Side-chain replacements in a minibinder against a DUF261 family protein

The surface that the binder covers on its target, a DUF261 family protein from Entomospira, combines a histidine-rich loop and its flanking strands, nearby aromatic side chains, and a largely polar stretch near the N-terminus. The 68-residue binder meets it mainly through its first and third helices. All structures and effects described here are computed, and none is measured by experiment.

Target sequence: MIKQNDPNLRTEIQSFGCNFLAHLAMHREDWQAYEVEDIYQRALARDIIDGNCRVQKPQDLLALLGSQLRQIGGVTLLTTPTYWGVAENDARVQFRIARWRQRHTKHQHFTLYNRLGQIYDPFDARIASYSLEPEQLMGYQFYG

Starting binder sequence: NLRPIGDKDIENLLEFLKELAKKLGVKATKENKEAYVRESKEFLESRGVEVDDEFLEFLILTYVFAQQ

Structure prediction before any mutation:
């Protein structure tokens, strides 16, 4: 899976692209940097992302990718992500994206989960070691 | 022996990074990123603090270069 700090990615993706990359990874796993750039430009042109690669319209991003997933409502995280594989026994939910906040910089970091646990961190951040505090959990399910 | 990085060490590092930005600028080049990683590691290790290079890169990309 592509790393957020891949030098072939544009600076905006390397600095802010974690959530964008997590959404792409729900659609497929083997993105190349030139493919990521194409989606970035198309999403930017449609105001799906802003100039700093922040995802403004997650449902429109999924539609742009041709995904059968839709975002369902977010849930505020009160604990570590270990609850996500166990505590929410909703069979419809296929993926979750967790939003973390770095305690000192206030940077928002994002990680991707399926029902078995974490499947992708675009930066391979170690949650505790990076002082990442849980903030929000977003769910994604197939249509119907 | 170096000790693991803690909250105060990160606060001190962020202040150091602000000063380093006056010297090096905030242009996100490969050379500039490597210089920030090197200087930050020396700053922390001289104070007895062990740090992972990828964590330094994370802070530099998401804090220093994000200030563009």
């Amino acid at each position: 899976m592509i790393k957020q700090n891949d030098p072939n990615l544009r600076t905006e993706i390397q600095s802010f692209g974690c959530n964008f990359l997590a959404h792409l990874a729900m659609h497929r796993e083997d993105w190349q940097a030139y493919e990521v750039e194409d989606i970035y430009q198309r999403a930017l042109a449609r105001d799906i992302i802003d100039g700093n690669c922040r995802v403004q319209k997650p449902q429109d991003l999924l539609a742009l990718l041709g995904s059968q997933l839709r975002q369902i409502g977010g849930v505020t995280l009160l604990t570590t992500p270990t609850y996500w594989g166990v505590a929410e026994n909703d069979a419809r939910v296929q993926f979750r994206i967790a939003r973390w906040r770095q305690r000192h910089t206030k940077h928002q970091h994002f990680t991707l989960y399926n029902r078995l646990g974490q499947i992708y961190d675009p930066f391979d951040a170690r949650i505790a070691s990076y002082s990442l505090e849980p903030e929000q959990l977003m769910g994604y399910q197939f249509y119907g | 022996n170096l000790r693991p990085i803690g909250d105060k060490d990160i606060e001190n590092l962020l202040e150091f990074l602000k000063e380093l930005a006056k010297k090096l600028g905030v242009k996100a080049t490969k050379e500039n990123k490597e210089a920030y990683v090197r200087e930050s590691k020396e700053f922390l290790e001289s104070r007895g603090v062990e740090v992972d290079d990828e964590f330094l890169e994370f802070l530099i990309l998401t804090y220093v270069f994000a200030q563009q």

Each variant is made from the baseline, the best design up to that point, and is compared with it. Replacements always refer to the binder.

1. F58W+L61E+T62G alters the third helix, where Phe58 lies against target His107, His109, Phe123 and Tyr130, Leu61 meets target Asn5, Phe123 and Ser15, and Thr62 touches target His107. This variant is predicted to bind far worse. Trp58 loses target Tyr130, Glu61 hydrogen-bonds to target Ser15 but leaves the other partners, and Gly62 only grazes the surface. Reduced packing is a plausible cause, though no one replacement can be blamed.

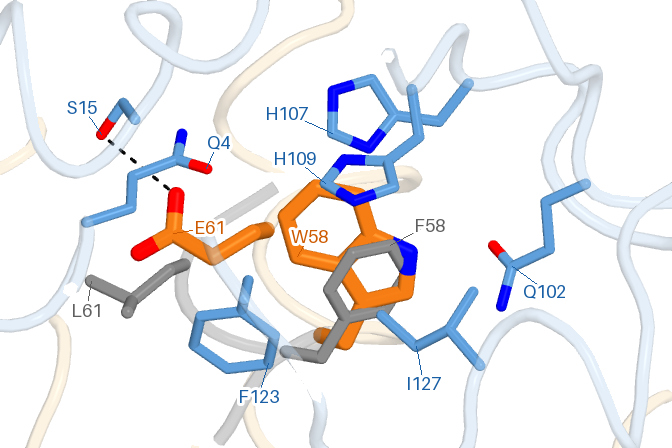
F58W and L61E near target Ser15, His107, His109 and Phe123, with old side chains in gray, new ones in orange and target residues in blue. In every panel, a dashed line is a polar contact in that particular model; a bond that most other predictions lack is treated as absent in the text.

2. In E11K+A28Y+E54Q, the outgoing Glu11 grazes target His104, Ala28 touches target Thr11, and Glu54 contacts target Phe123 and forms a salt bridge with target Lys3. The prediction is a probable improvement, and the variant becomes the baseline. Lys11 rests against target His104, Tyr28 stays on target Thr11, and Gln54 trades the salt bridge for hydrogen bonds to target Asn5 and the Phe123 backbone. An amide can both donate and accept, which may suit this site, but the credit belongs to the set.

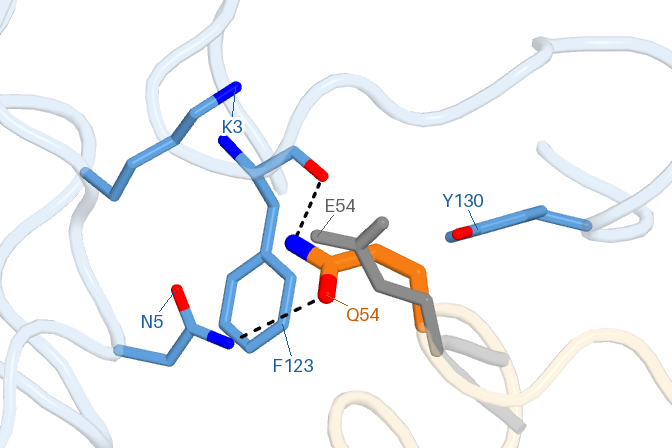
E54Q beside target Lys3, Asn5 and Phe123.

3. E57M replaces a third-helix glutamate that hydrogen-bonds to target Asn5. The predicted outcome is a large loss. The variant has no reliable placement on the target, perhaps because methionine is a poor substitute for a carboxylate as a hydrogen-bond acceptor.

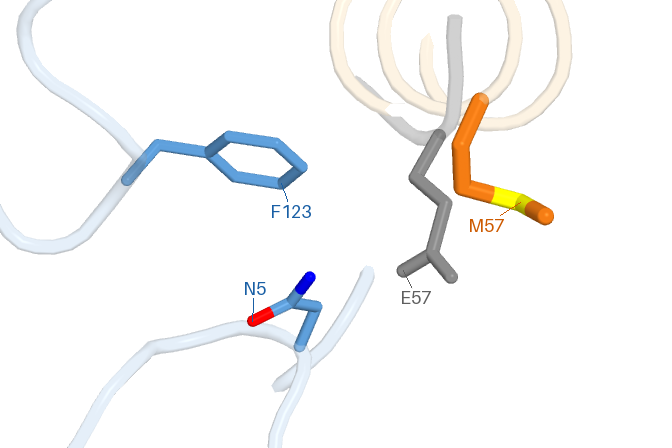
E57M near target Asn5 and Phe123.

4. T62S removes a methyl group from the threonine lying against target His107. In silico, it should lower affinity. Ser62 keeps that contact and adds a hydrogen bond to target Thr105, but binder Glu57 and Leu61 lose their hold on target Asn5, and binder Gln54 its packing against target Phe123. These losses may outweigh the new bond.

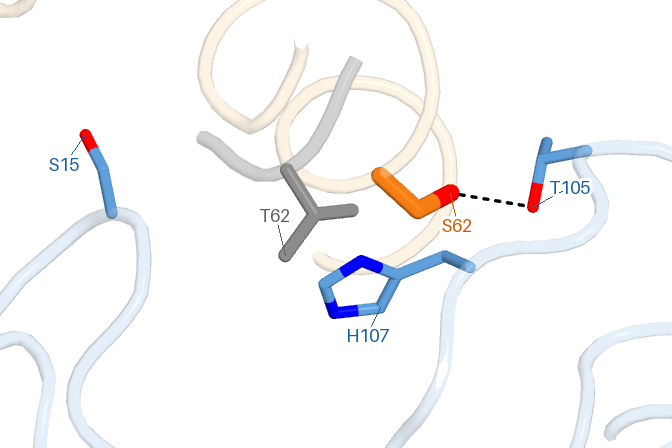
T62S beside target Thr105 and His107.

5. Y28H exchanges the loop tyrosine that rests on target Thr11. This variant is predicted to bind better and becomes the baseline. His28 hydrogen-bonds to target Thr11 and also contacts target Gln14. The smaller ring apparently puts a polar nitrogen within reach of the threonine while preserving packing.

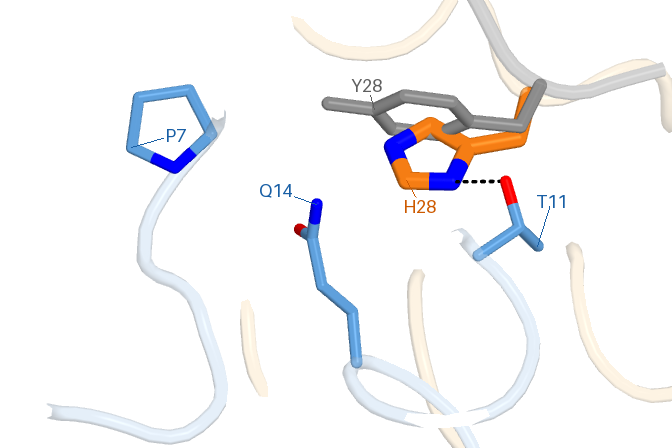
Y28H beside target Thr11 and Gln14.

6. I5V+L14S+F58H changes Ile5, which has no persistent target contact, Leu14, which lies against target His104 and Thr105, and Phe58, which sits among the target's rings. A severe impairment is predicted. No dependable binding arrangement emerges, possibly because hydrophobic contacts on both helices become polar at once.

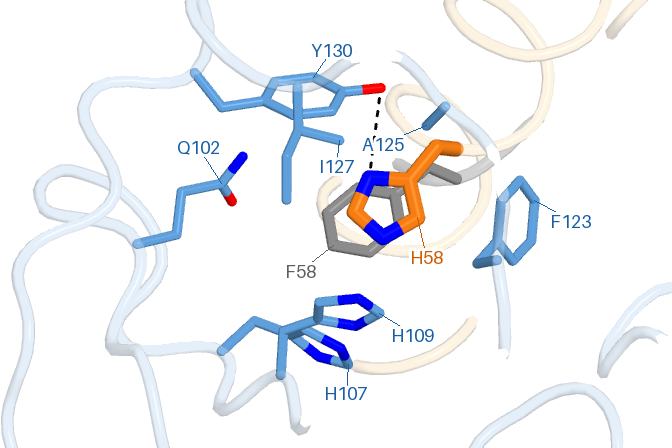
F58H among target His107, His109, Phe123 and Tyr130.

7. F55V replaces a third-helix phenylalanine that lies against target Tyr130 and bonds to it through the backbone. The computed result is a large loss relative to the baseline. Val55 touches target Ile127 instead, and binder His28 switches its hydrogen bond from target Thr11 to Ser15. Valine probably cannot reproduce the ring's contact with the tyrosine.

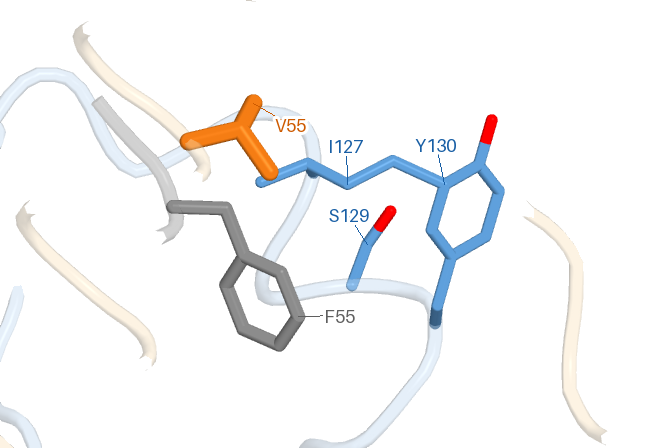
F55V near target Ile127 and Tyr130.

8. L61Y enlarges a leucine that touches target Asn5, Gln14 and Phe123 and makes a backbone hydrogen bond with target Ser15. In silico, it should lower affinity sharply. Tyr61 keeps the packing partners and bonds to target Gln14, but the Ser15 bond disappears, binder Phe58 leaves target His107, and binder His28 loses its bond to target Thr11. The ring may be too bulky for its neighbours to stay seated.

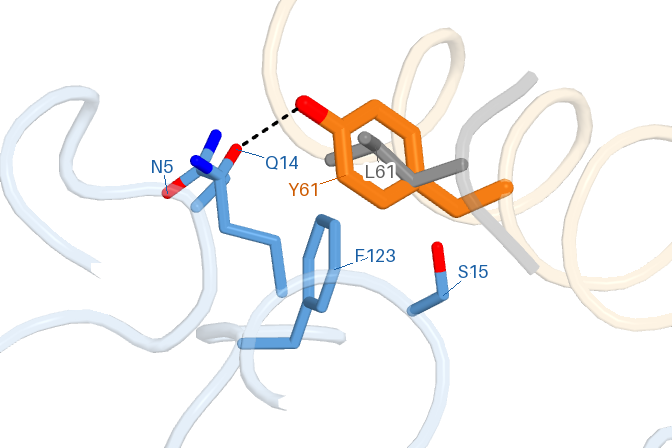
L61Y among target Asn5, Gln14, Ser15 and Phe123.

9. Q54W+F58T+T62N replaces Gln54, bonded to target Asn5 and Phe123, together with Phe58 and Thr62, which both touch target His107. The variant is expected to bind far worse. Its position on the target is unresolved; losing both the amide at 54 and the ring at 58 is a plausible explanation.

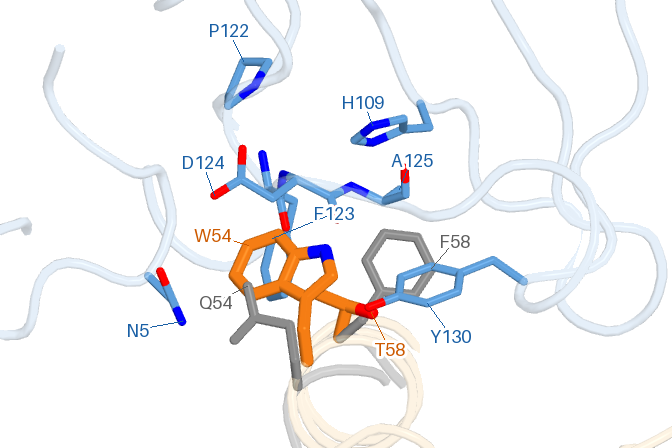
Q54W and F58T laid onto the baseline pose, near target Asn5, His109, Phe123 and Tyr130.

10. Y63F removes the hydroxyl from a third-helix tyrosine resting on target Thr105. The prediction is a marked impairment. Phe63 keeps the contact, while hydrogen bonds from binder His28 to target Thr11 and from binder Leu61 to target Ser15 vanish. The local contacts do not explain so large an effect.

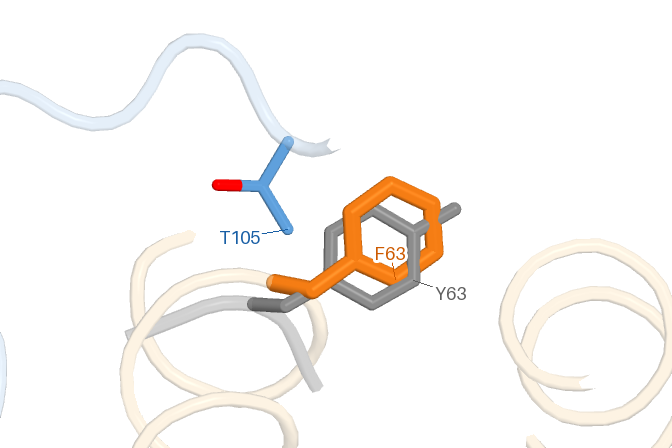
Y63F beside target Thr105.

11. F55P puts proline in place of the phenylalanine that meets target Tyr130 through both packing and a backbone hydrogen bond. The modelled outcome is a large loss. Pro55 still touches the tyrosine, but the bond is gone, and binder Gln54 disengages from target Phe123. Like valine, proline lacks the aromatic ring, and it may also distort the helix.

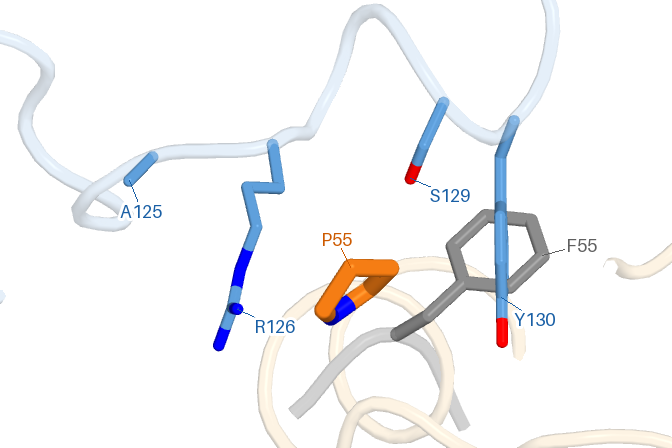
F55P near target Ser129 and Tyr130.

12. H28T replaces the loop histidine that bonds to target Thr11 and touches target Gln14. In silico, it should reduce affinity greatly. Thr28 retains only packing against target Thr11, and new bonds from binder Lys33 to target Gln14 and the Asn5 backbone do not compensate. Threonine is probably too short to stand in for the imidazole.

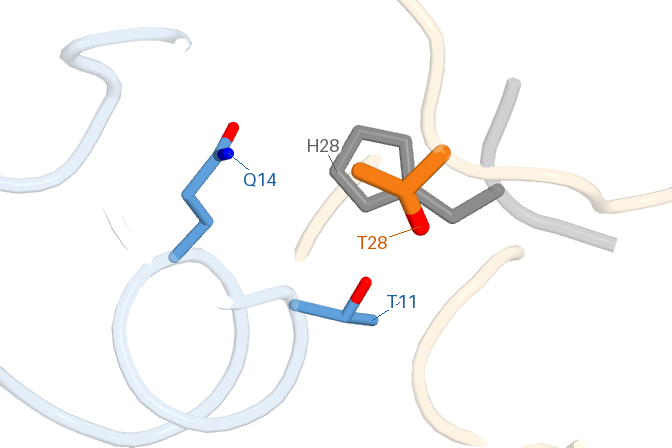
H28T beside target Thr11 and Gln14.

13. D7A+F65I+A66T changes Asp7, which forms a salt bridge with target Arg103 and hydrogen bonds with target His104 and Ser131. It also changes Phe65, which grazes target Ser15, and Ala66, which touches target Phe16. The variant is predicted to bind far worse. No trustworthy complex is obtained; loss of the aspartate's polar network is a likely contributor, although it is not tested alone.

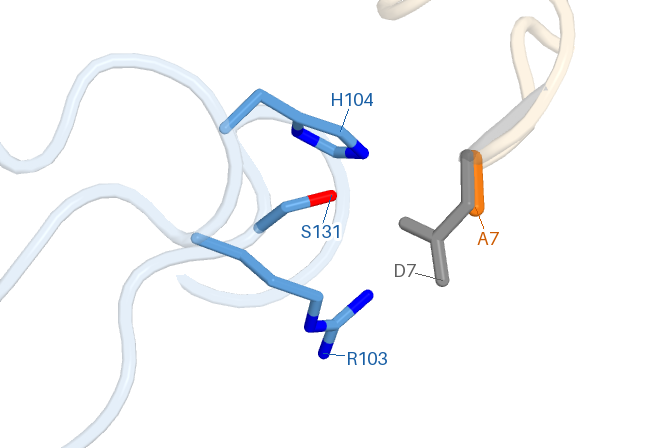
D7A laid onto the baseline pose, near target Arg103, His104 and Ser131.

14. H28A+E57D+A66S alters the binder's contacts with target Thr11 and Gln14 (His28), Asn5 (Glu57) and Phe16 (Ala66). The prediction is a probable impairment. Asp57 and Ser66 keep their partners, whereas Ala28 loses the hydrogen bond and the contact with target Gln14. Position 28 is therefore the natural suspect, without being isolated here.

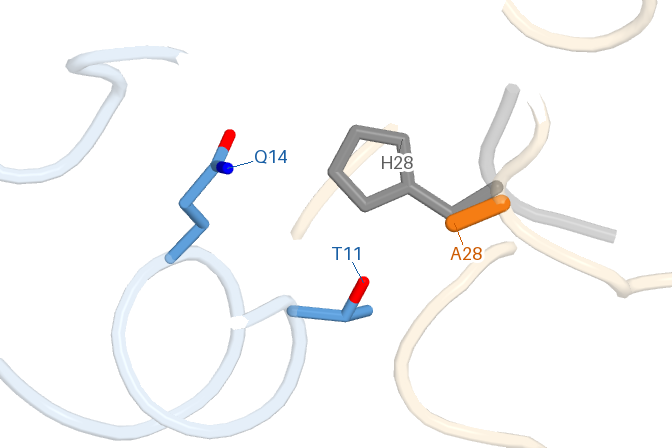
H28A beside target Thr11 and Gln14.

15. K33P+L59Q+F65L replaces Lys33, Leu59 and Phe65, which only brush target Gln14, Thr105 and Ser15, respectively. The computed outcome is a large loss. The variant finds no convincing placement, which such light contacts do not explain. Proline in the second helix, or changed packing within the binder, may disturb its fold.

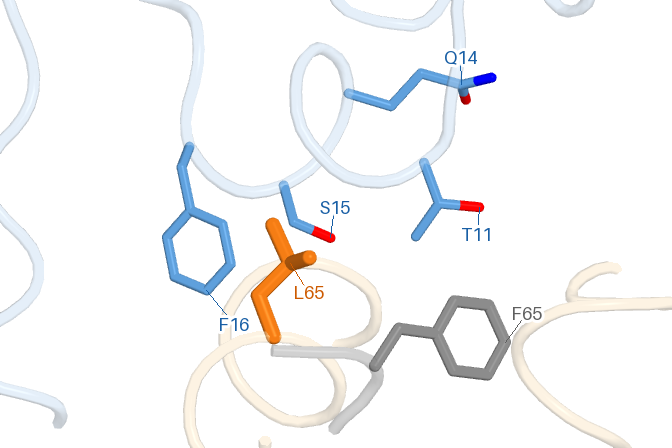
F65L laid onto the baseline pose, near target Gln14, Ser15 and Phe16.

16. L61K introduces a charge where leucine lies among target Asn5, Gln14, Ser15 and Phe123. In silico, it should lower affinity substantially. No binding arrangement is well supported, perhaps because lysine lacks leucine's branched shape and its charge is costly to bury.

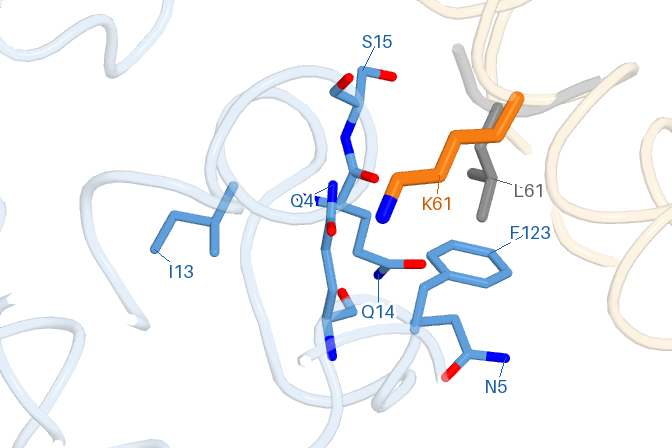
L61K laid onto the baseline pose, among target Asn5, Gln14, Ser15 and Phe123.

17. K33N+F58N+T62E changes Lys33, at the edge of target Gln14, Phe58, amid the target's rings, and Thr62, against target His107. The variant is expected to bind far worse. Its placement is uncertain, and a small polar residue at 58 with a charge at 62 plausibly removes much of the nonpolar contact.

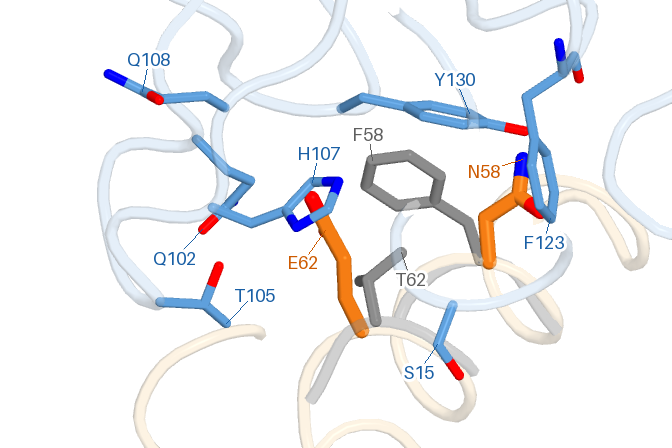
F58N and T62E laid onto the baseline pose, near target Thr105, His107, Phe123 and Tyr130.

18. L61N substitutes an amide of similar size for the leucine contacting target Asn5, Gln14, Ser15 and Phe123. A severe impairment is predicted. Asn61 only skims target Gln14, the binder shifts, and the salt bridge between binder Asp7 and target Arg103 breaks. Taken with tyrosine and lysine, this suggests that the site needs both leucine's shape and its hydrophobicity.

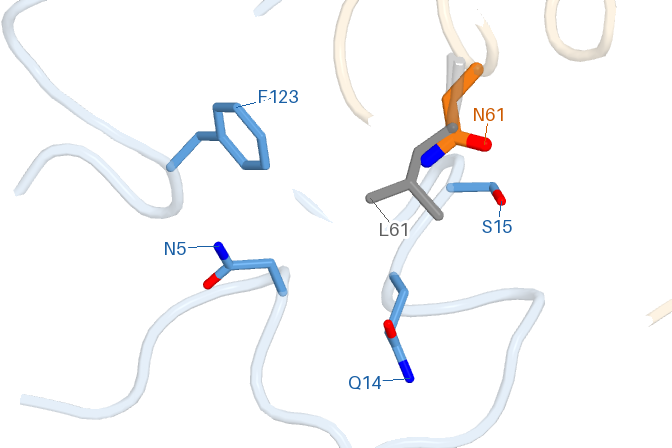
L61N near target Asn5, Gln14, Ser15 and Phe123.

The best design overall is variant 5, which carries E11K+A28H+E54Q relative to the start. It is predicted to bind better than the starting design, with a confidently modelled interface.

Final binder sequence: NLRPIGDKDIKNLLEFLKELAKKLGVKHTKENKEAYVRESKEFLESRGVEVDDQFLEFLILTYVFAQQ

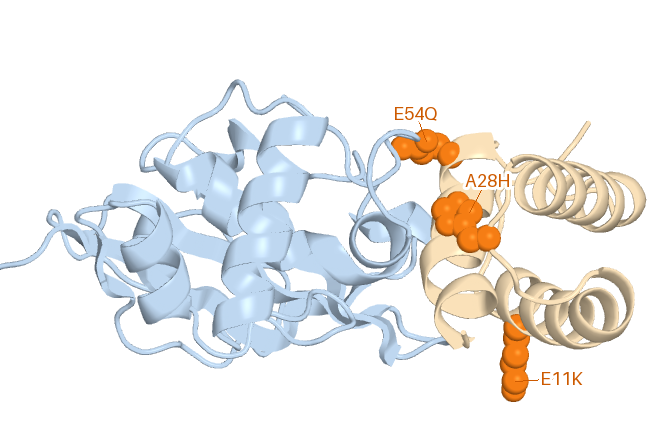
The whole final complex, with the target in pale blue, the binder in pale orange and side chains differing from the start as orange spheres.

The predictions favor a binder whose third helix presents Phe55 to target Tyr130 and a compact, hydrophobic Leu61 to target Asn5, Gln14 and Phe123. Between them, Phe58 lies among the target's rings, and every variant replacing it is expected to bind far worse, although each carries other changes. Thr62 and Tyr63 are preferred to their close relatives serine and phenylalanine.

Around this core, the models favor well-placed polar groups: histidine at binder position 28 for target Thr11, and an acceptor at 57 for target Asn5. Evidence from combined replacements also supports Gln54 near target Phe123, Asp7 opposite target Arg103, and Lys11 and Leu14 against target His104. The changes to avoid are short side chains at 28, loss of the rings at 55 and 58, charge, polarity or bulk at 61, and proline within these helices. An added hydrogen bond is a poor guide if it comes at the expense of neighbouring contacts.